Nanobody substitutions against a bacterial heme oxygenase

The surface that this nanobody covered on the staphylobilin-producing heme oxygenase, a bacterial heme-degrading enzyme, spanned a helical stretch, part of a β-sheet and a long loop ending in two prolines. Aromatic and aliphatic side chains lay there alongside polar and charged ones. All structures, and all verdicts on whether a substitution strengthened, weakened or maintained binding, came from computation rather than measurement.

Target sequence: MYLTINRFKVRPGQEAAFEEIWQNRESKLPDMDGFVEFHLFRGATTEEATIYLSHTLWRDKAAFDGWAKSQNFRGSHKGVRDHGTIYLGPPELEIYDSVQRISAKG

Starting nanobody: QLQLVESGGGLVQAGGSLRLSCTASGSTYAIGWFRQGPGKEREFVAVIVLLLLEIYYVDSVKGRFTISRDNAKNTLYLQMNSLKSEDTAVYYCAAKILNDPQRRYWGKGTRVTVSS

Structure prediction before any mutation:
């Protein structure tokens, strides 16, 4: 399993706007080979920011690379957005390999 | 390995305009501009994150600077309007590629001086 996380810094007071944009976005993730699961998590709100994490779980690195290349192609067709009133800056990308997995009983 | 070559820096009067260019030697998933003013740490200015299809600006340049791309030329631009003395800095092109997705590559920088 290959985990990719984008850590967003959302301006205080912009949480509803951020969540609306991301929850209403038409996602191509379910169609991607090797996509496993996506969660958008909201963390604590401070005076400086509310932290959000997009957690995307992939079968392997090759699955993530395939999705990243498809995003790069879409960006070439003016699919890039500017939500400057919401974000303090660009997100940080974090990457992890799974070393243990425990699932709930079925 | 990625090479980034900036151009377009120079001396300009306050209120003026300047356009920076950055040519990348290969495909990137994030590319943008950072700057370092005298005695200051390097700060982000404007970044396109293609992975997320989003553009980001630092607050001090919103409405004055516009980042854009020419995909055919693999070239990034920064249009800088209504320049102020506090915009004086070395401007660096920076990018990330999928081969090493957490590593940021840097150009050598281009100097921008805004005279009052």
């Amino acid at each position: 399993m290959y985990l990719t996380i984008n850590r967003f810094k959302v301006r205080p007071g912009q949480e509803a706007a951020f969540e609306e944009i991301w929850q209403n976005r038409e996602s191509k993730l379910p169609d991607m080979d090797g996509f496993v699961e996506f969660h958008l998590f909201r963390g604590a709100t401070t005076e400086e920011a509310t932290i959000y994490l997009s957690h995307t779980l992939w079968r392997d690195k090759a699955a993530f690379d395939g999705w990243a290349k498809s995003q790069n192609f879409r960006g070439s067709h003016k699919g890039v957005r500017d939500h400057g009133t919401i974000y303090l800056g660009p997100p940080e990308l974090e990457i992890y390999d799974s070393v243990q997995r425990i699932s709930a009983k079925g | 390995q990625l090479q980034l070559v900036e151009s377009g820096g120079g001396l300009v009067q306050a209120g003026g305009s300047l356009r920076l260019s950055c040519t990348a030697s290969g495909s990137t998933y994030a590319i943008g501009w950072f700057r370092q003013g005298p005695g200051k740490e390097r700060e982000f200015v404007a970044v396109i994150v293609l992975l997320l299809l989003e553009i980001y600006y630092v607050d001090s340049v919103k409405g004055r600077f516009t980042i854009s791309r020419d995909n055919a030329k693999n070239t990034l631009y920064l249009q800088m309007n209504s320049l102020k003395s506090e915009d004086t800095a070395v401007y660096y092109c920076a990018a990330k590629i999928l081969n090493d997705p957490q590593r940021r590559y840097w150009g050598k920088g281009t100097r921008v001086t805004v005279s009052s």

Residues were numbered sequentially along each chain, without an antibody scheme. In the starting model, binder residues 50 to 57 ran across the site, with Leu53 and Ile55 hydrogen bonding, backbone to backbone, to target Arg81.

Trial 1 combined Asn99→Glu with Gln102→Gly and ranked about level with the start. Position 99 had no stable partner in either form. Glycine gave up the glutamine's contact with Ile95 on a target strand, while binder Arg104 formed a salt bridge to target Glu92. The lost contact seemed minor or compensated, and the start remained the running best.

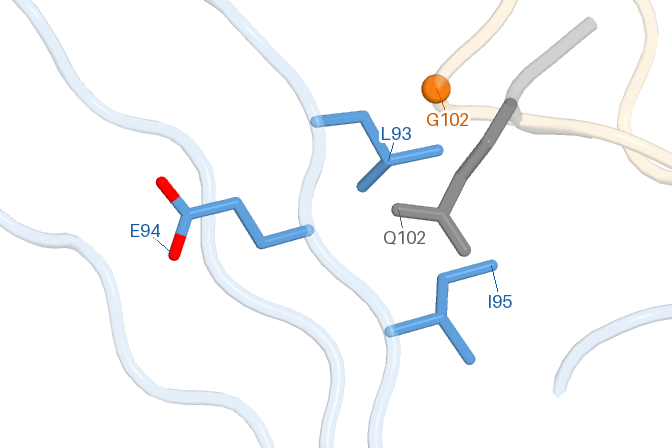
Gln102→Gly, with the old side chain in gray, the new residue in orange and target Leu93, Glu94 and Ile95 in blue. Here and below, any dashes link polar atoms that lie close in one sampled model; only those that persist from model to model count as bonds in the text.

In trial 2, Leu51→Lys and Tyr56→Phe made predicted affinity fall steeply, and both were discarded. Leu51 had nestled among target Phe64, Trp67, Ala68 and Leu93, and Tyr56 had lain along the target's long loop. The variant could not be placed reliably. Burying a charge among nonpolar residues was a plausible cause, although the two substitutions were not separated.

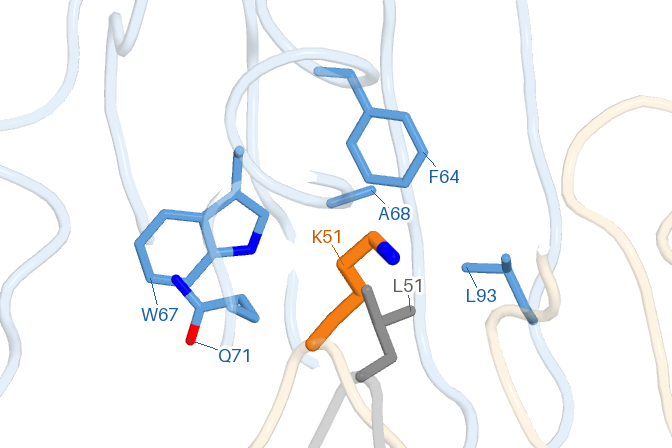
Leu51→Lys with target Phe64, Trp67, Ala68, Gln71 and Leu93.

Trial 3 tested Tyr56→Ile alone, and the ranking hardly moved, so tyrosine stayed. The ring had covered target Tyr87, Gly89, Pro90 and Pro91, and isoleucine retained all but Pro90. Apparently a branched hydrophobic side chain could serve here without a ring or hydroxyl, which also pointed toward the lysine as the problem in trial 2.

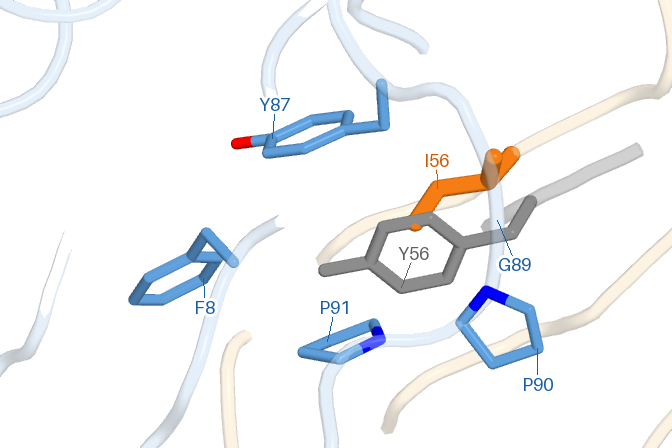
Tyr56→Ile with target Phe8, Tyr87, Gly89, Pro90 and Pro91.

With Leu51→Tyr and Leu52→Asp, trial 4 came out far behind the start in the prediction and was dropped. Leu51 had faced mainly the target's helix, while Leu52 had reached target Asn6 and Phe8 on the sheet, along with Pro91. No dependable binding arrangement emerged. Tyrosine may have crowded the first site, or aspartate may have paid heavily for shedding water in the second.

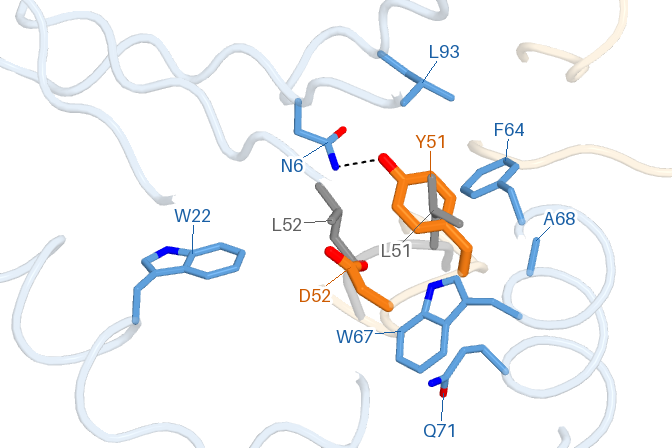
Leu51→Tyr and Leu52→Asp with target residues including Asn6, Trp22, Phe64 and Trp67.

Ser27→Gly and Gln102→Ser, in trial 5, left predicted affinity essentially unchanged and were not kept. Neither residue at position 27 engaged the target consistently. Shortening residue 102 again removed its contact with target Ile95 at no evident cost, suggesting that this glutamine contributed little.

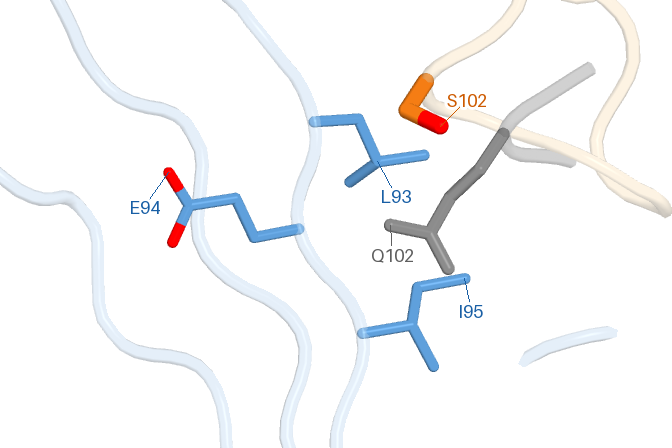
Gln102→Ser with target Leu93, Glu94 and Ile95.

Trial 6 paired Ile55→Arg with Leu98→Trp and ranked far worse, leaving the start in place. Ile55 had rested against target Val80. Leu98 had touched target Ala68 and Lys69 and made a backbone hydrogen bond to Lys61. The model found no convincing placement for the variant, so a charge beside the valine and extra bulk against the helix both remained possible explanations.

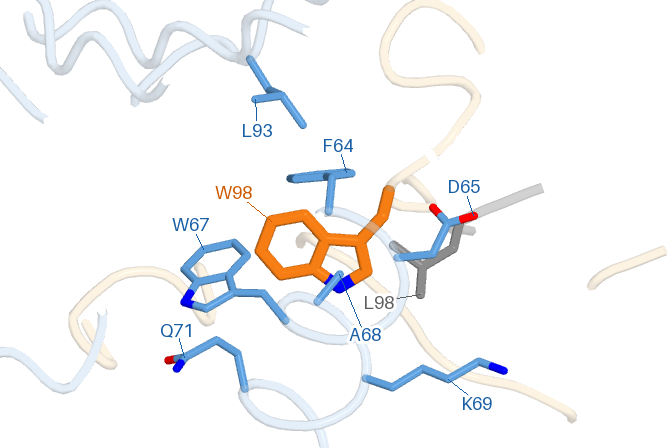
Leu98→Trp with target residues including Phe64, Asp65, Ala68 and Lys69.

Trial 7 introduced Tyr29→Phe and Ile55→Leu, and predicted affinity rose, making this the running best. Phe29 met target Leu93 as tyrosine had. Leu55 preserved the contact with target Val80 and the backbone bond to Arg81, and also reached Asp82. Elsewhere, binder Leu98 gained target Asp65 as a neighbor. Leucine may have fitted the loop better, or losing a hydroxyl may have suited the nonpolar Leu93, but neither was tested alone.

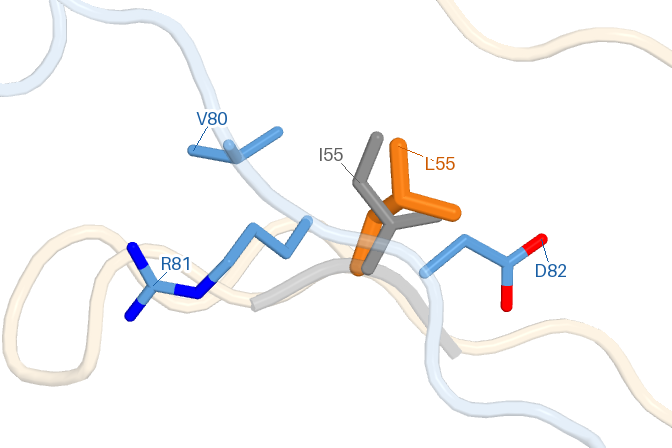
Ile55→Leu with target Val80, Arg81 and Asp82.

In trial 8, Glu54→Lys and Pro101→Gln put the design far behind the running best in the prediction, and neither was retained. Binder Glu54 had lain against target Arg81 and hydrogen bonded to His83, while Pro101 had touched target Ile95. The new complex was too uncertain to interpret. Repulsion between lysine and Arg81 was a reasonable suspicion, though replacing the rigid proline could also have mattered.

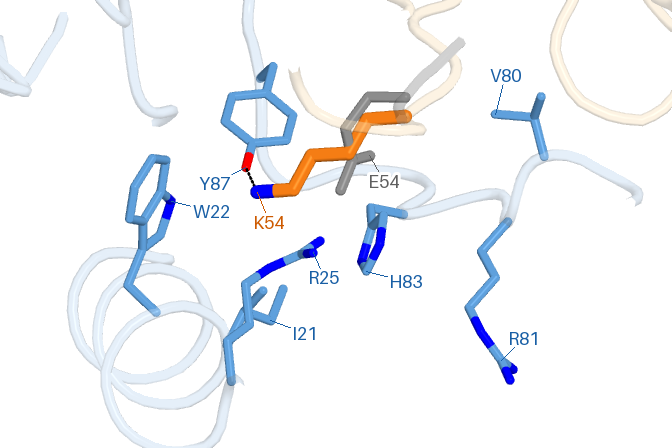
Glu54→Lys with target residues including Arg25, Arg81, His83 and Tyr87.

Arg104→Trp, the sole substitution in trial 9, ranked better and was carried forward. Arginine had only grazed target Glu92, and tryptophan made no lasting contact with the target. Binder Asn71 regained its packing against target Ser76, but the contacts did not clearly explain the improvement.

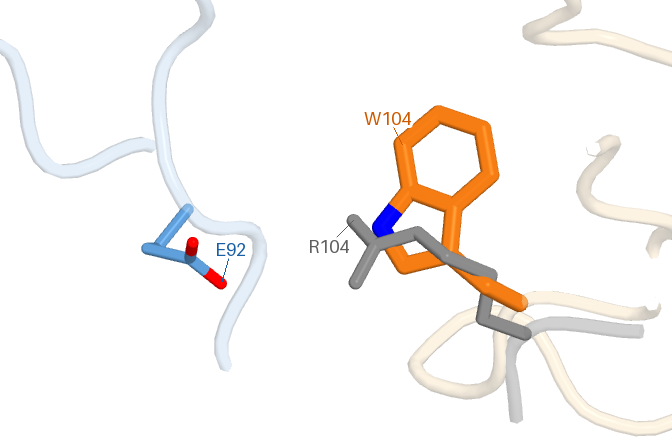
Arg104→Trp with target Glu92.

Trial 10 brought Val49→Tyr together with Leu98→Trp, and predicted affinity fell. Valine had only brushed target Pro90, whereas tyrosine hydrogen bonded to Asn6 and leaned on Pro91. Trp98 kept target Ala68 and reached Phe64, Leu93 and Ile95, but lost Asp65, Lys69 and the backbone bond to Lys61. Binder Leu52 also lost target Pro91. The larger residues may have displaced more useful interactions than they added, and the pair was set aside.

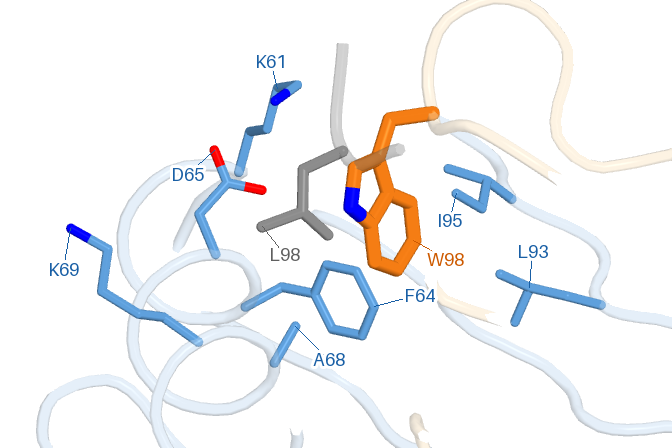
Leu98→Trp with target Lys61, Phe64, Asp65, Ala68, Lys69, Leu93 and Ile95.

Val49→Ile and Tyr56→Met ranked worse in trial 11 and were not adopted. Ile49 remained at the fringe of the target's two prolines. Methionine held target Tyr87 and Pro91 but let go of Gly89 and Pro90. Since the tolerated Ile56 had kept Gly89, close coverage of that glycine may have mattered, though position 49 could have shared the blame.

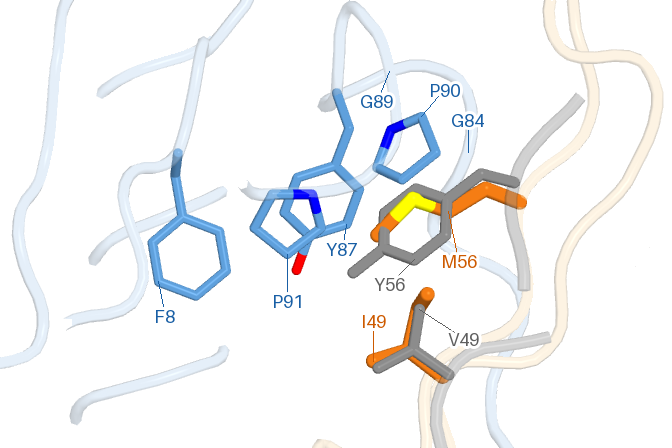
Tyr56→Met and Val49→Ile with target residues including Tyr87, Gly89, Pro90 and Pro91.

After Ser27→Asp and Tyr56→Arg in trial 12, predicted affinity fell sharply, and the running best stood. In that design Ser27 hydrogen bonded to target Asn72, a link that aspartate lost. Arg56 touched target Tyr87 and Pro91 and hydrogen bonded to the Gly89 backbone, but no longer packed over Gly89 or Pro90. A flexible, charged side chain probably suited this patch poorly, although its effect could not be separated from that of Asp27.

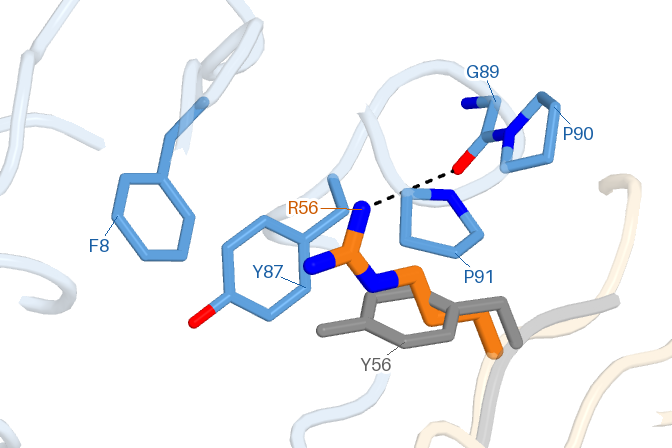
Tyr56→Arg with target Phe8, Tyr87, Gly89, Pro90 and Pro91.

Trial 13, Leu53→Trp with Pro101→Trp, came out behind in the prediction and went no further. Trp53 kept leucine's contacts, adding target Gly75 and a hydrogen bond to the backbone of target Gln71. Trp101 spread from target Ile95 onto Leu93 and Glu94. However, binder Ile48, Leu52 and Leu98 lost their respective links to target Val80, Asn6 and Lys61, suggesting that accommodating the rings disturbed the fit elsewhere.

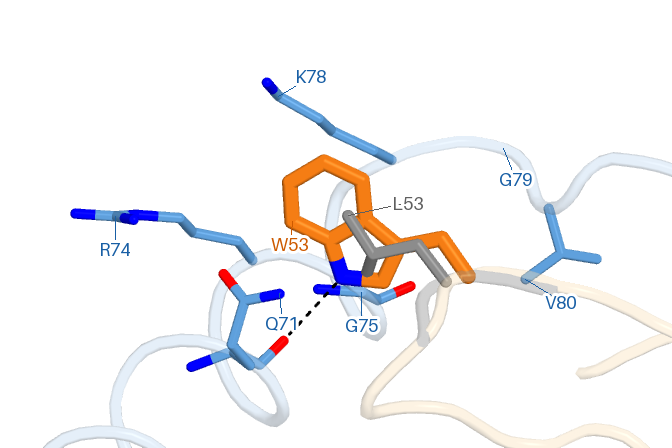
Leu53→Trp with target Gln71, Arg74, Gly75, Lys78, Gly79 and Val80.

In trial 14, Ala30→Met alone ranked worse, so alanine was retained. It had no regular target partner, and methionine merely skimmed target Pro90 and Pro91. Some contacts appeared elsewhere, but binder Ile48, Leu50 and Leu52 parted from target Val80, Asn72 and Pro91, respectively. The longer side chain may have nudged this central binding segment out of position.

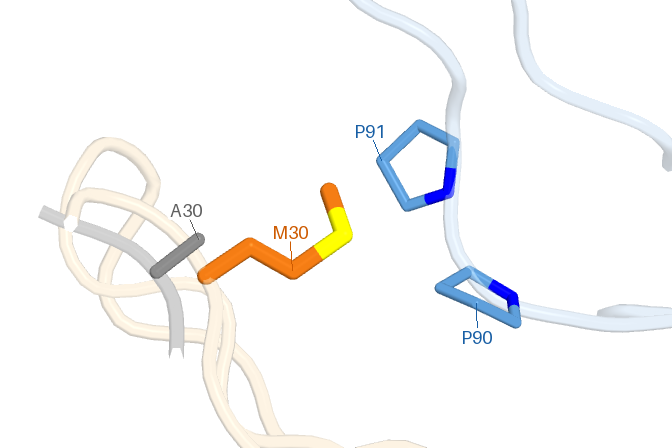
Ala30→Met with target Pro90 and Pro91.

Trial 15 combined Leu52→Phe with Ile97→Asp and came out ahead in the prediction, becoming the running best. Phenylalanine kept target Asn6, Phe8 and Pro91 and extended to Trp22, while binder Glu54 settled against target His83. Position 97 had no persistent contact before or after. Fuller occupation of an aromatic pocket was the most visible explanation, but a contribution from Asp97 could not be excluded.

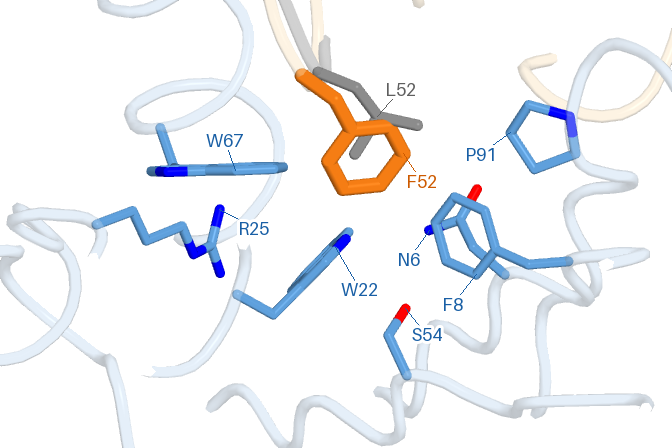
Leu52→Phe with target residues including Asn6, Phe8, Trp22 and Pro91.

With Leu51→Val and Leu55→Ile in trial 16, predicted affinity fell, and both leucines were kept. The shorter valine touched target Trp67, Ala68 and Gln71 but lost Phe64 and the backbone hydrogen bond to Gln71. Returning to Ile55 forfeited target Asp82. Either loss could have counted, suggesting that shape mattered as well as hydrophobicity.

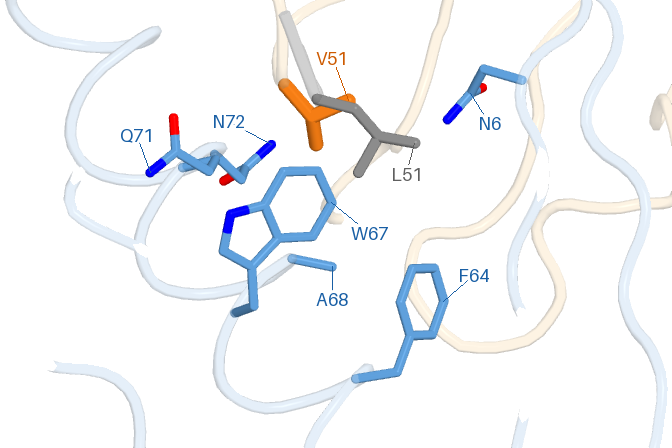
Leu51→Val with target Asn6, Phe64, Trp67, Ala68, Gln71 and Asn72.

Ile48→Ser and Leu50→Ala, in trial 17, ranked worse and were rejected. Isoleucine had sat against target Val80, which serine scarcely reached, whereas Ala50 still met target Asn72. Binder Glu54 also lost its packing against target Arg81. Reduced nonpolar cover over Val80 was a plausible cause, though the smaller residue 50 may have contributed.

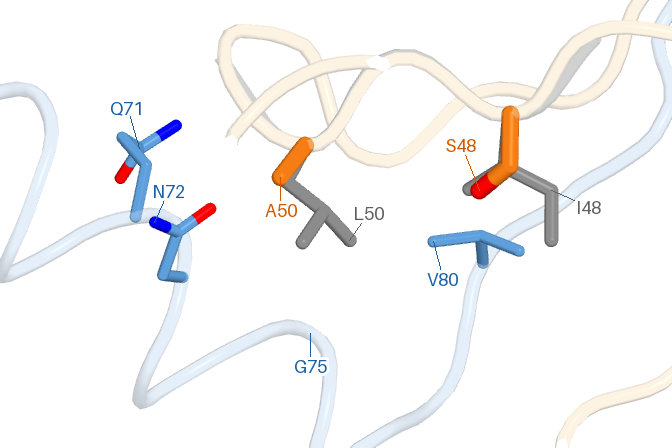
Leu50→Ala and Ile48→Ser with target Gln71, Asn72, Gly75 and Val80.

The best design overall came from trial 15 and ranked far better than the start in the prediction. It carried Tyr29→Phe, Leu52→Phe, Ile55→Leu, Ile97→Asp and Arg104→Trp.

Final nanobody: QLQLVESGGGLVQAGGSLRLSCTASGSTFAIGWFRQGPGKEREFVAVIVLLFLELYYVDSVKGRFTISRDNAKNTLYLQMNSLKSEDTAVYYCAAKDLNDPQRWYWGKGTRVTVSS

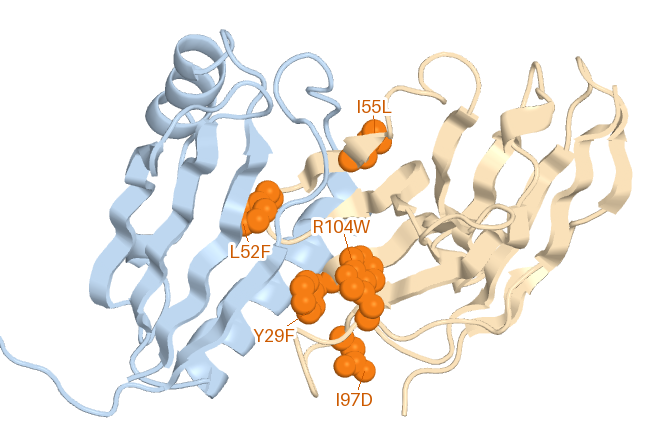
The whole final complex, with the target in pale blue, the binder in pale orange and side chains that differ from the start as orange spheres.

The predictions favored a largely hydrophobic binder segment from residues 48 to 56, held by backbone hydrogen bonds from positions 53 and 55 to target Arg81. In the confidently modelled final interface, Leu51 faced target Phe64, Trp67 and Ala68, Phe52 lay among target Phe8, Trp22 and Pro91, and Ile48 and Leu55 covered target Val80. Position 56 accepted tyrosine or isoleucine against the target's Tyr87 to Pro91 stretch. Acidic residues supplied polar contacts, Glu54 with target Arg81 and His83, and Asp59 with target Arg11. Around this core, the preferred binder had Phe29, a small residue at 30, Leu98 against the helix and, for unclear reasons, Trp104, while position 102 tolerated shortening.

Although most of the evidence came from paired substitutions, the predictions argued against charges at binder positions 51, 52, 55 and 56, a positive residue at 54, smaller side chains at 48 and 51, and extra bulk at 30, 49, 53, 98 or 101, even where that bulk created new contacts.